# Side-chain swaps in a minibinder against a Sebaldella CTA2 subfamily 1 protein

Target, a CTA2 subfamily 1 protein from Sebaldella: MLENIKSKKITGKKIRTNNNKIDEIISLWKEVPTLGLSGDIYAVYYNYESDFNGDFDFLIGSENSALKDFADIKEGKYMIWTADSQDAVGSAWQKIWNTELDRAYESDFEVYSQDGSIKIFIGIK

Starting binder: SFDELFAEAIRTLKEIKEADPEEAEELLEEAEELMKEMAKDYPEEFQPVAGHMHLLLEILKEKFQ

Co-folded model of the target and the binder:
């Protein structure tokens, strides 16, 4: 599903990583219960060096956290995938990677809503 | 503890990257068993990491197909 998304600032904890270091992404997720986040939880991929092969910043946060690191979700067009649970997030990413998309590589994000819904937003040109 | 199982699972997944195909098959099975144990014994603690662990496992499995 395609939508236009307004810009949004998320505050949280940031790491610099890449897709050969998914263990670092997993380790940040393990820390999340200690971060004091409330409301919808955002996971943001941004400041891409290049494309999915390069380094990027990865942040987990919320709209209202007092944490110091920031991610700016860029205004633009996004293709949206839904996962029914956290167990399905991996299969959703596999679908995304097997889909031919003209990705912008500016900001991509996941939203973990309080109602249990999970959406993955992929920025497109 | 969950922390001990998590650390062992992460170490195992990282070792697969450097493994030969026969060693990788054994390490993949070990990682799957650790993930099953975490899901069974520590469901609340495992939930935030489960999706990305499954993703990493699937990426590593494709490397050795």
């Amino acid at each position: 599903m395609l939508e236009n998304i307004k810009s949004k600032k998320i505050t949280g904890k940031k790491i610099r990583t890449n897709n050969n270091k998914i263990d670092e992404i997993i380790s940040l997720w393990k820390e999340v219960p200690t971060l004091g986040l409330s409301g919808d939880i955002y996971a943001v991929y941004y400041n891409y060096e290049s494309d999915f092969n390069g380094d990027f910043d990865f942040l987990i946060g919320s709209e209202n956290s007092a944490l110091k690191d920031f991610a700016d979700i860029k205004e633009g067009k996004y293709m949206i995938w839904t996962a029914d649970s956290q167990d399905a997030v991996g299969s959703a990413w596999q679908k995304i990677w097997n889909t031919e998309l003209d990705r912008a590589y500016e900001s991509d994000f996941e939203v973990y809503s309080q109602d249990g819904s999970i959406k993955i937003f992929i920025g497109i040109k | 503890s969950f922390d001990e199982l998590f650390a062992e699972a992460i170490r195992t997944l990282k070792e697969i990257k450097e493994a030969d195909p026969e060693e990788a098959e054994e390490l993949l099975e070990e990682a799957e068993e650790l993930m099953k144990e975490m899901a069974k014994d520590y469901p609340e603690e495992f939930q935030p990491v489960a999706g990305h662990m499954h993703l990493l496992l699937e990426i590593l499995k494709e490397k050795f197909q």

All structures and binding outcomes described here were predicted by computation, and none was measured.

## 1. Proline at position 51

The first round put proline in place of the binder's Gly51, a helix 3 residue that only grazed the target's Gln86, Asp87, Val89 and Gly90. Predicted binding was essentially unchanged, and the starting design remained the running best. Pro51 rested against Gln86, but the binder's Gln47 lost its packing there, and its His52 lost contact with target Ile25. The gain and the losses may have cancelled.

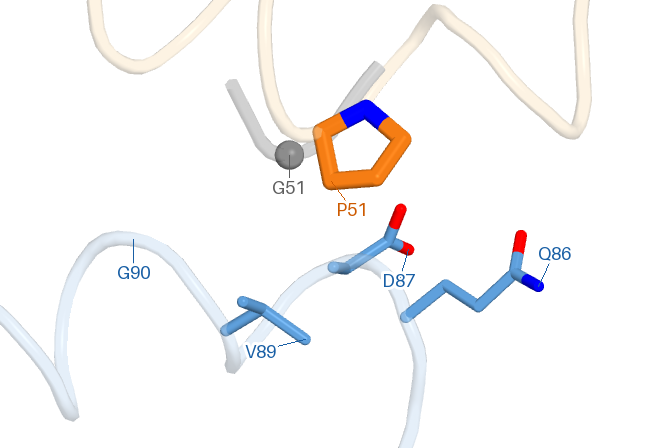
Proline in place of Gly51 near target Gln86, Asp87, Val89 and Gly90, with the old side chain gray, the new one orange and the target's residues blue. Only one of the repeated predictions is pictured each time, with dashes for its possible hydrogen bonds; the description keeps to bonds found in a majority of the models.

## 2. Leucine at position 10

In helix 1, leucine was tried in place of Ile10, which lay against the target's Ile26. Predicted affinity was higher, and the variant became the running best. Leu10 kept the Ile26 contact and also reached target Asp23, although the binder's His52 lost a hydrogen bond to target Trp29. Leucine branches farther from the backbone than isoleucine, which probably let it cover more of this target helix.

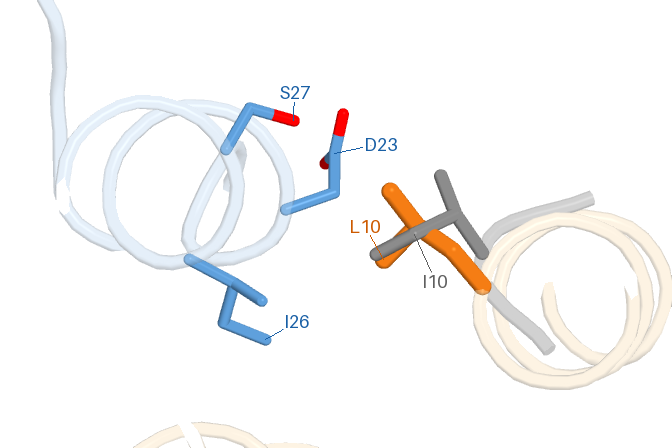
Leucine in place of Ile10, beside target Asp23, Ile26 and Ser27.

## 3. Serine at position 50

This round placed serine at Ala50 in helix 3, where the methyl group had touched the target's Asp87. Predicted binding was greatly improved, and Ser50 joined Leu10 in the running best. The serine formed a hydrogen bond to Asp87, and the binder's His52 gained one to target Tyr45. A small hydroxyl donor is a natural partner for a carboxylate, and this pairing may also have seated helix 3 more favorably.

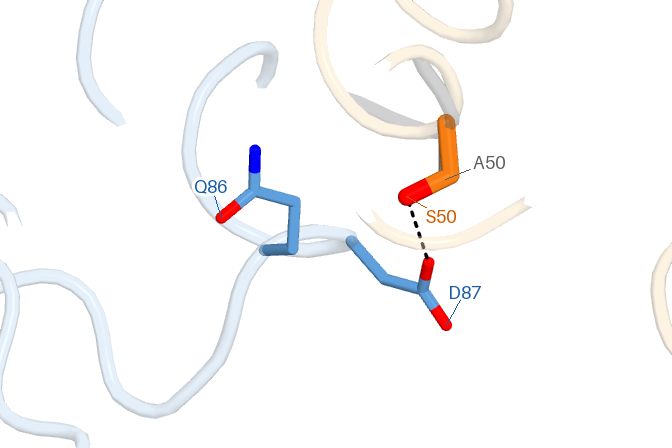
Serine in place of Ala50, with target Gln86 and Asp87.

## 4. Isoleucine at position 54

The binder's His54, in helix 3, made only glancing contact with target Asp87. With isoleucine in its place, the design was a much poorer predicted binder, and the swap was dropped. The binder adopted a different pose, in which Ile54 lay against the target's Ile22, Ile25, Ile26 and Trp29. The new hydrophobic side chain may have competed for the patch that His52 and Leu56 had occupied, so its contacts came at the expense of the earlier arrangement.

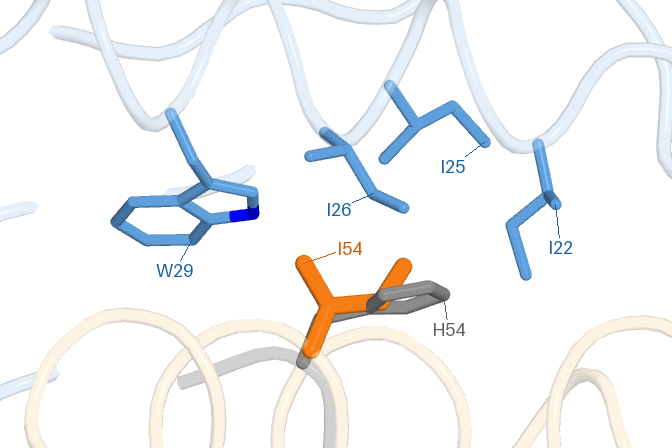
Isoleucine in place of His54 near target Ile22, Ile25, Ile26 and Trp29, with the old binder laid onto the new pose.

## 5. Alanine at position 56

Alanine was put in place of Leu56, a helix 3 residue nestled against the target's Ile22, Asp23 and Ile26. The predicted effect was strongly negative, so the running best stood. Ala56 reached only Ile22, and the binder's His52 also lost its packing on Ile26. A methyl group was probably too small to cover this largely hydrophobic surface.

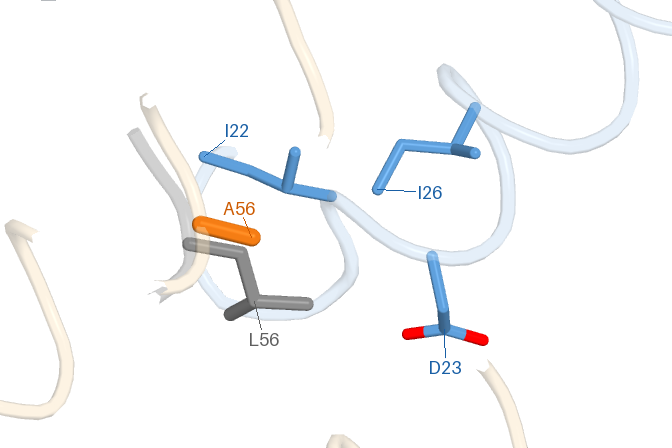
Alanine in place of Leu56, with target Ile22, Asp23 and Ile26.

## 6. Glycine at position 50

The next swap set glycine in place of Ser50, the binder's hydrogen-bond partner for target Asp87. Predicted binding was reduced, and serine was retained. Gly50 had no consistent contact with the target. Together with the alanine comparison, this suggested that the hydroxyl mattered more than small size alone, though glycine's flexibility may also have loosened the helix.

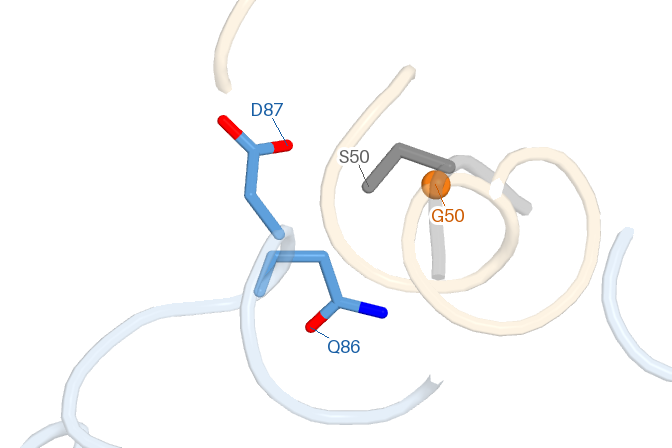
Glycine in place of Ser50, near target Gln86 and Asp87.

## 7. Lysine at position 56

Lysine was tested in place of Leu56, which contacted the target's Ile22, Asp23 and Ile26. By the model, the variant was far less likely to bind, and it was set aside. It could not be placed on the target with confidence, so no new contacts could be assigned. Although Asp23 offered a possible charge partner, a flexible, charged side chain was probably a poor match for the neighboring isoleucines.

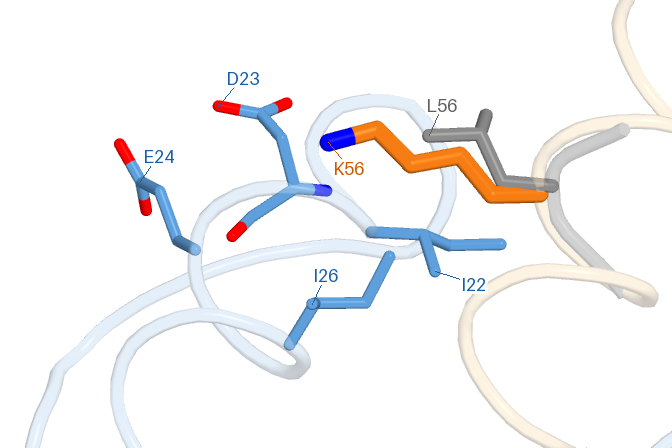
Lysine in place of Leu56 near target Ile22, Asp23 and Ile26, with the variant laid onto the earlier design's pose.

## 8. Glutamate at position 17

In helix 1, Lys17 formed a salt bridge with target Asp23 and a hydrogen bond to the backbone of target Asn20. Glutamate in its place left predicted affinity about the same, and the running best kept lysine. Glu17 merely brushed Asn20, but the binder's Lys14 took up a salt bridge with Asp23, and its Gln47 gained a hydrogen bond to target Gln86. These adjustments may have compensated for the charge reversal.

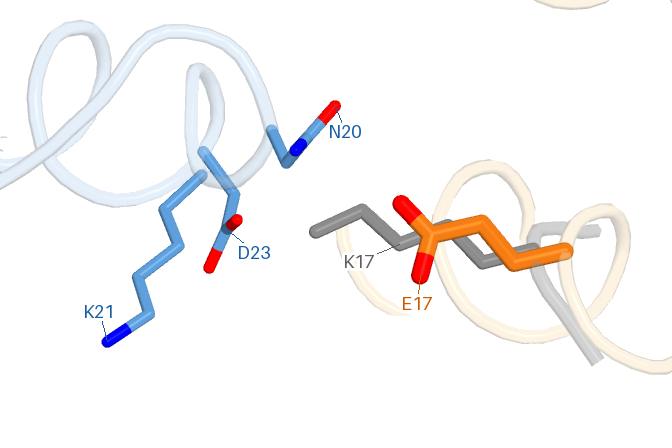
Glutamate in place of Lys17, beside target Asn20, Lys21 and Asp23.

## 9. Leucine at position 59

Leucine was introduced in place of Ile59, which sat in helix 3 against the target's Trp97. The predicted effect was neutral, and the swap was not carried forward. Leu59 leaned on the same tryptophan, whose broad ring apparently accepted either aliphatic shape.

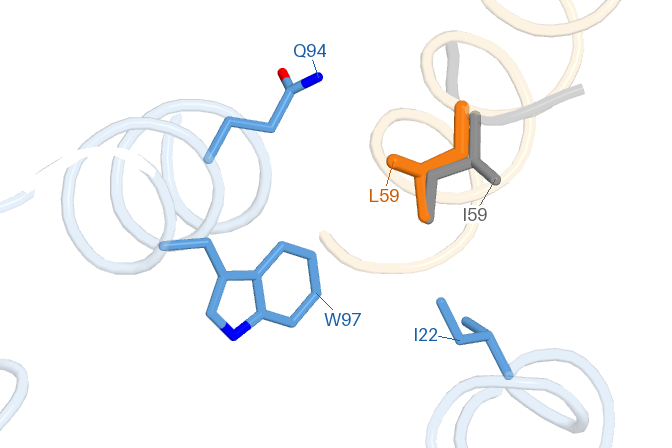
Leucine in place of Ile59, with target Ile22, Gln94 and Trp97.

## 10. Phenylalanine at position 52

This round tried phenylalanine in place of His52, a helix 3 residue that packed against the target's Ile25, Ile26 and Trp29 and hydrogen-bonded to its Tyr45. Predicted binding was sharply reduced, and histidine stayed. The variant yielded no reliable binding arrangement. Phenylalanine is aromatic but larger than histidine and lacks its ring nitrogens, so crowding, the loss of polar contact, or both may have been responsible.

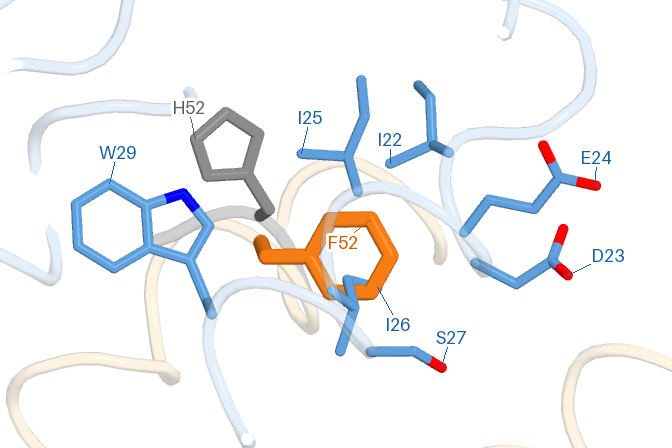
Phenylalanine in place of His52 near target Ile25, Ile26 and Trp29, with the variant laid onto the earlier design's pose.

## 11. Valine at position 56

Valine was placed at Leu56, the binder residue lying across target Ile22, Asp23 and Ile26. Predicted affinity was much lower, leaving the running best as it was. The binder's placement became uncertain. Valine is hydrophobic but shorter than leucine and less favorable in a helix. Taken with alanine and lysine, it suggested that this site needed leucine's reach and shape as well as its nonpolar character.

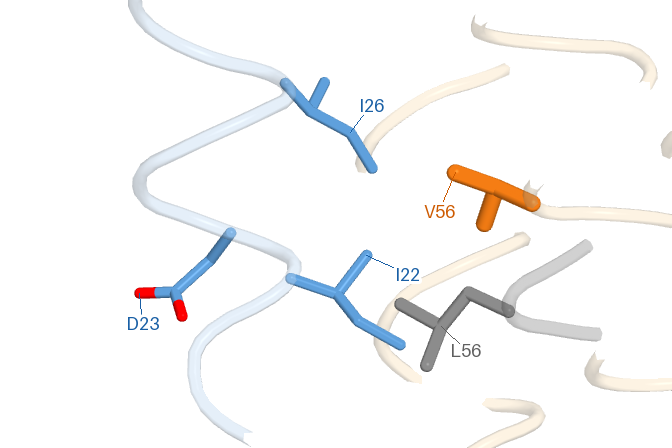
Valine in place of Leu56, with target Ile22, Asp23 and Ile26.

## 12. Lysine at position 47

In helix 3, lysine was put in place of Gln47, which packed against target Gln86 and made a backbone hydrogen bond with it. The variant was a better predicted binder and became the running best, now carrying Leu10, Lys47 and Ser50. Lys47 made the same contacts as the glutamine, so these did not explain the gain. A longer-range attraction to target Asp87 was conceivable, but no salt bridge appeared.

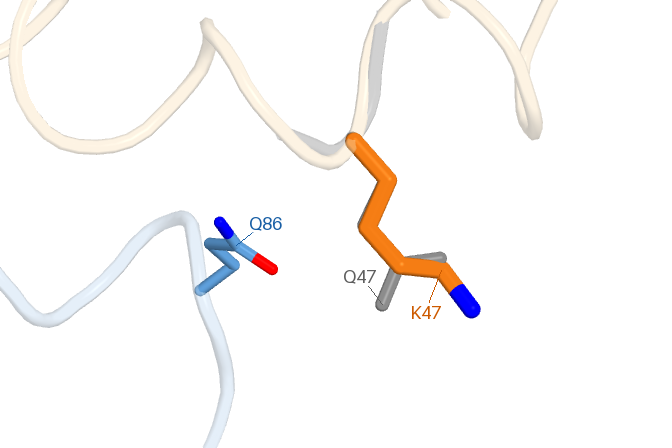
Lysine in place of Gln47, beside target Gln86.

## 13. Valine at position 55

The binder's Leu55, in helix 3, spanned the target's Ile22, Gly90, Gln94 and Trp97. Valine in its place had a large negative predicted effect and was not kept. Val55 touched Gly90, Trp93 and Trp97 but no longer reached Ile22 or Gln94. Meanwhile, the binder's His52 lost its packing on target Ile26 and gained a hydrogen bond to target Glu110. The shorter side chain probably could not bridge the two target helices, and the added bond evidently did not compensate.

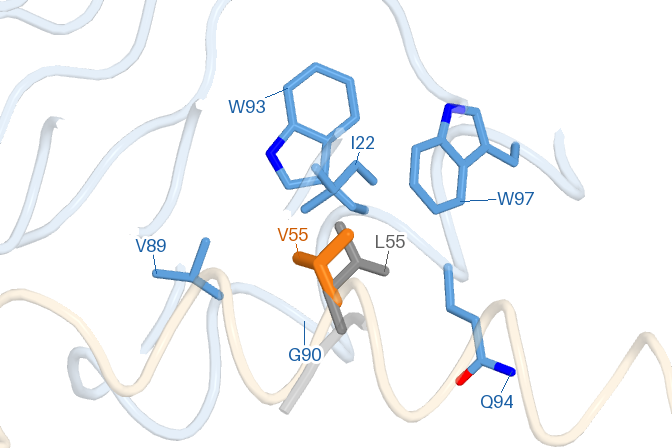
Valine in place of Leu55, among target Ile22, Gly90, Trp93, Gln94 and Trp97.

## 14. Alanine at position 52

Alanine was tested in place of His52, which in the running best lay against target Ile25, Ile26 and Trp29 and hydrogen-bonded to both Trp29 and Tyr45. The model rated the variant less likely to bind, so histidine was retained. Ala52 touched only Ile26. The binder's Lys47 also lost its packing on target Gln86, as did its Val49 on Ile26. These wider losses suggested that the histidine helped hold this stretch of helix 3 against the target.

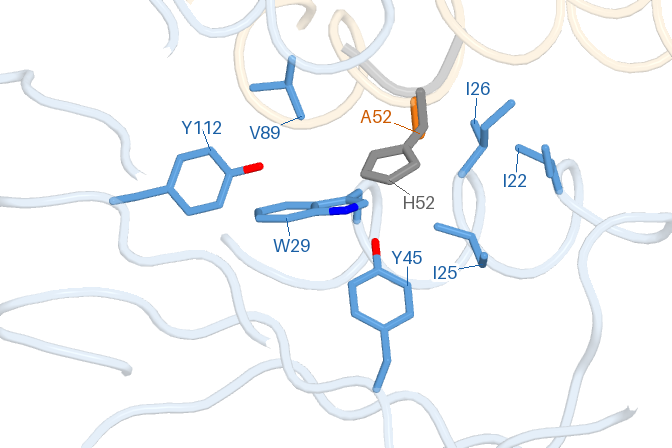
Alanine in place of His52, with target Ile25, Ile26, Trp29 and Tyr45.

## 15. Leucine at position 59, with Lys47 present

Leucine was again tried in place of Ile59, the binder's contact with target Trp97, this time in the design carrying Lys47. Predicted binding showed no real change, and isoleucine remained. Leu59 packed against Trp97 as in round 9, supporting the view that this contact tolerated either branching pattern.

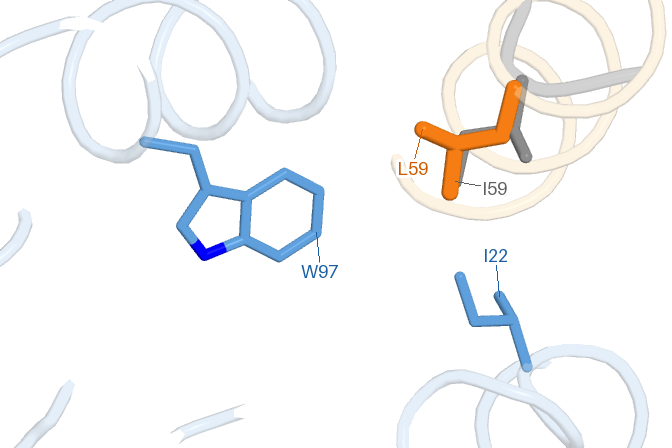
Leucine in place of Ile59, near target Ile22 and Trp97.

## 16. Aspartate at position 52

Aspartate was put in place of His52, with its packing on target Ile25, Ile26 and Trp29 and its hydrogen bonds to Trp29 and Tyr45. Predicted affinity was far lower, and the swap was discarded. Asp52 kept the Ile26 contact and a hydrogen bond to Trp29 but lost the rest. Burying a negative charge among hydrophobic residues was probably costly, which could explain why it fared worse than alanine. Of the residues tried here, only histidine combined a ring with hydrogen bonding.

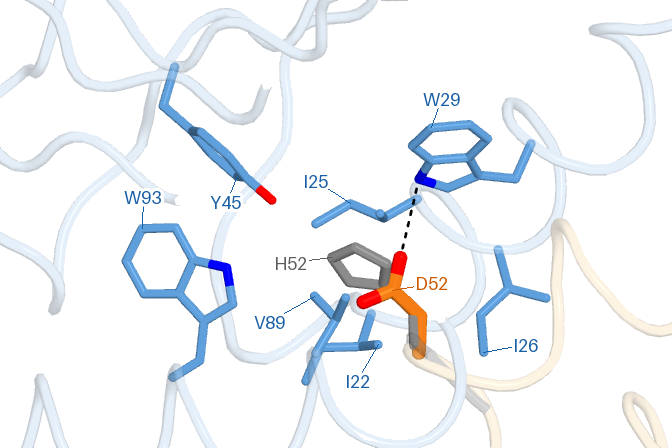
Aspartate in place of His52, with target Ile25, Ile26, Trp29 and Tyr45.

## The best design

The best design overall came from round 12: SFDELFAEALRTLKEIKEADPEEAEELLEEAEELMKEMAKDYPEEFKPVSGHMHLLLEILKEKFQ

It carried leucine in place of Ile10, lysine in place of Gln47 and serine in place of Ala50. It was a much better predicted binder than the starting design, and its interface was modelled with confidence.

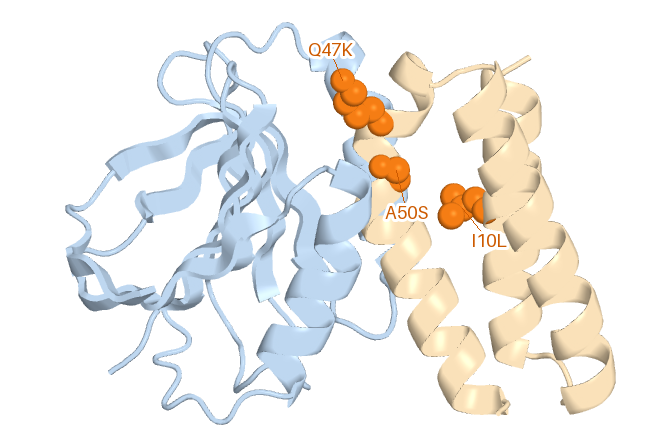
The whole final complex, with the target pale blue, the binder pale orange and the side chains that differ from the start shown as orange spheres.

## What this target wants from a binder

The predictions favored a closely fitted helix 3. Binder position 52 called for histidine, packed against target Ile25, Ile26 and Trp29 and hydrogen-bonded to Trp29 and Tyr45. Positions 55 and 56 called for leucines, the first bridging target Ile22 and the helix bearing Gly90 and Trp97, the second covering Ile22 and Ile26. Serine was preferred at position 50, opposite target Asp87. Leucine at position 10 and lysine at 47 added predicted affinity, the latter for unclear reasons.

The binder's Phe2, Phe6, Val49 and Met53 also packed against the target around Ile26 and Lys30, and its Asp3 paired with Lys30, but none was varied. Positions 17, 51 and 59 tolerated the swaps tried.

The predictions argued against shortening Leu55 or Leu56, placing lysine at 56, exchanging His52 for phenylalanine, alanine or aspartate, and removing the hydroxyl at 50. They also disfavored isoleucine at 54, where new hydrophobic contacts came with a different pose and much lower predicted affinity.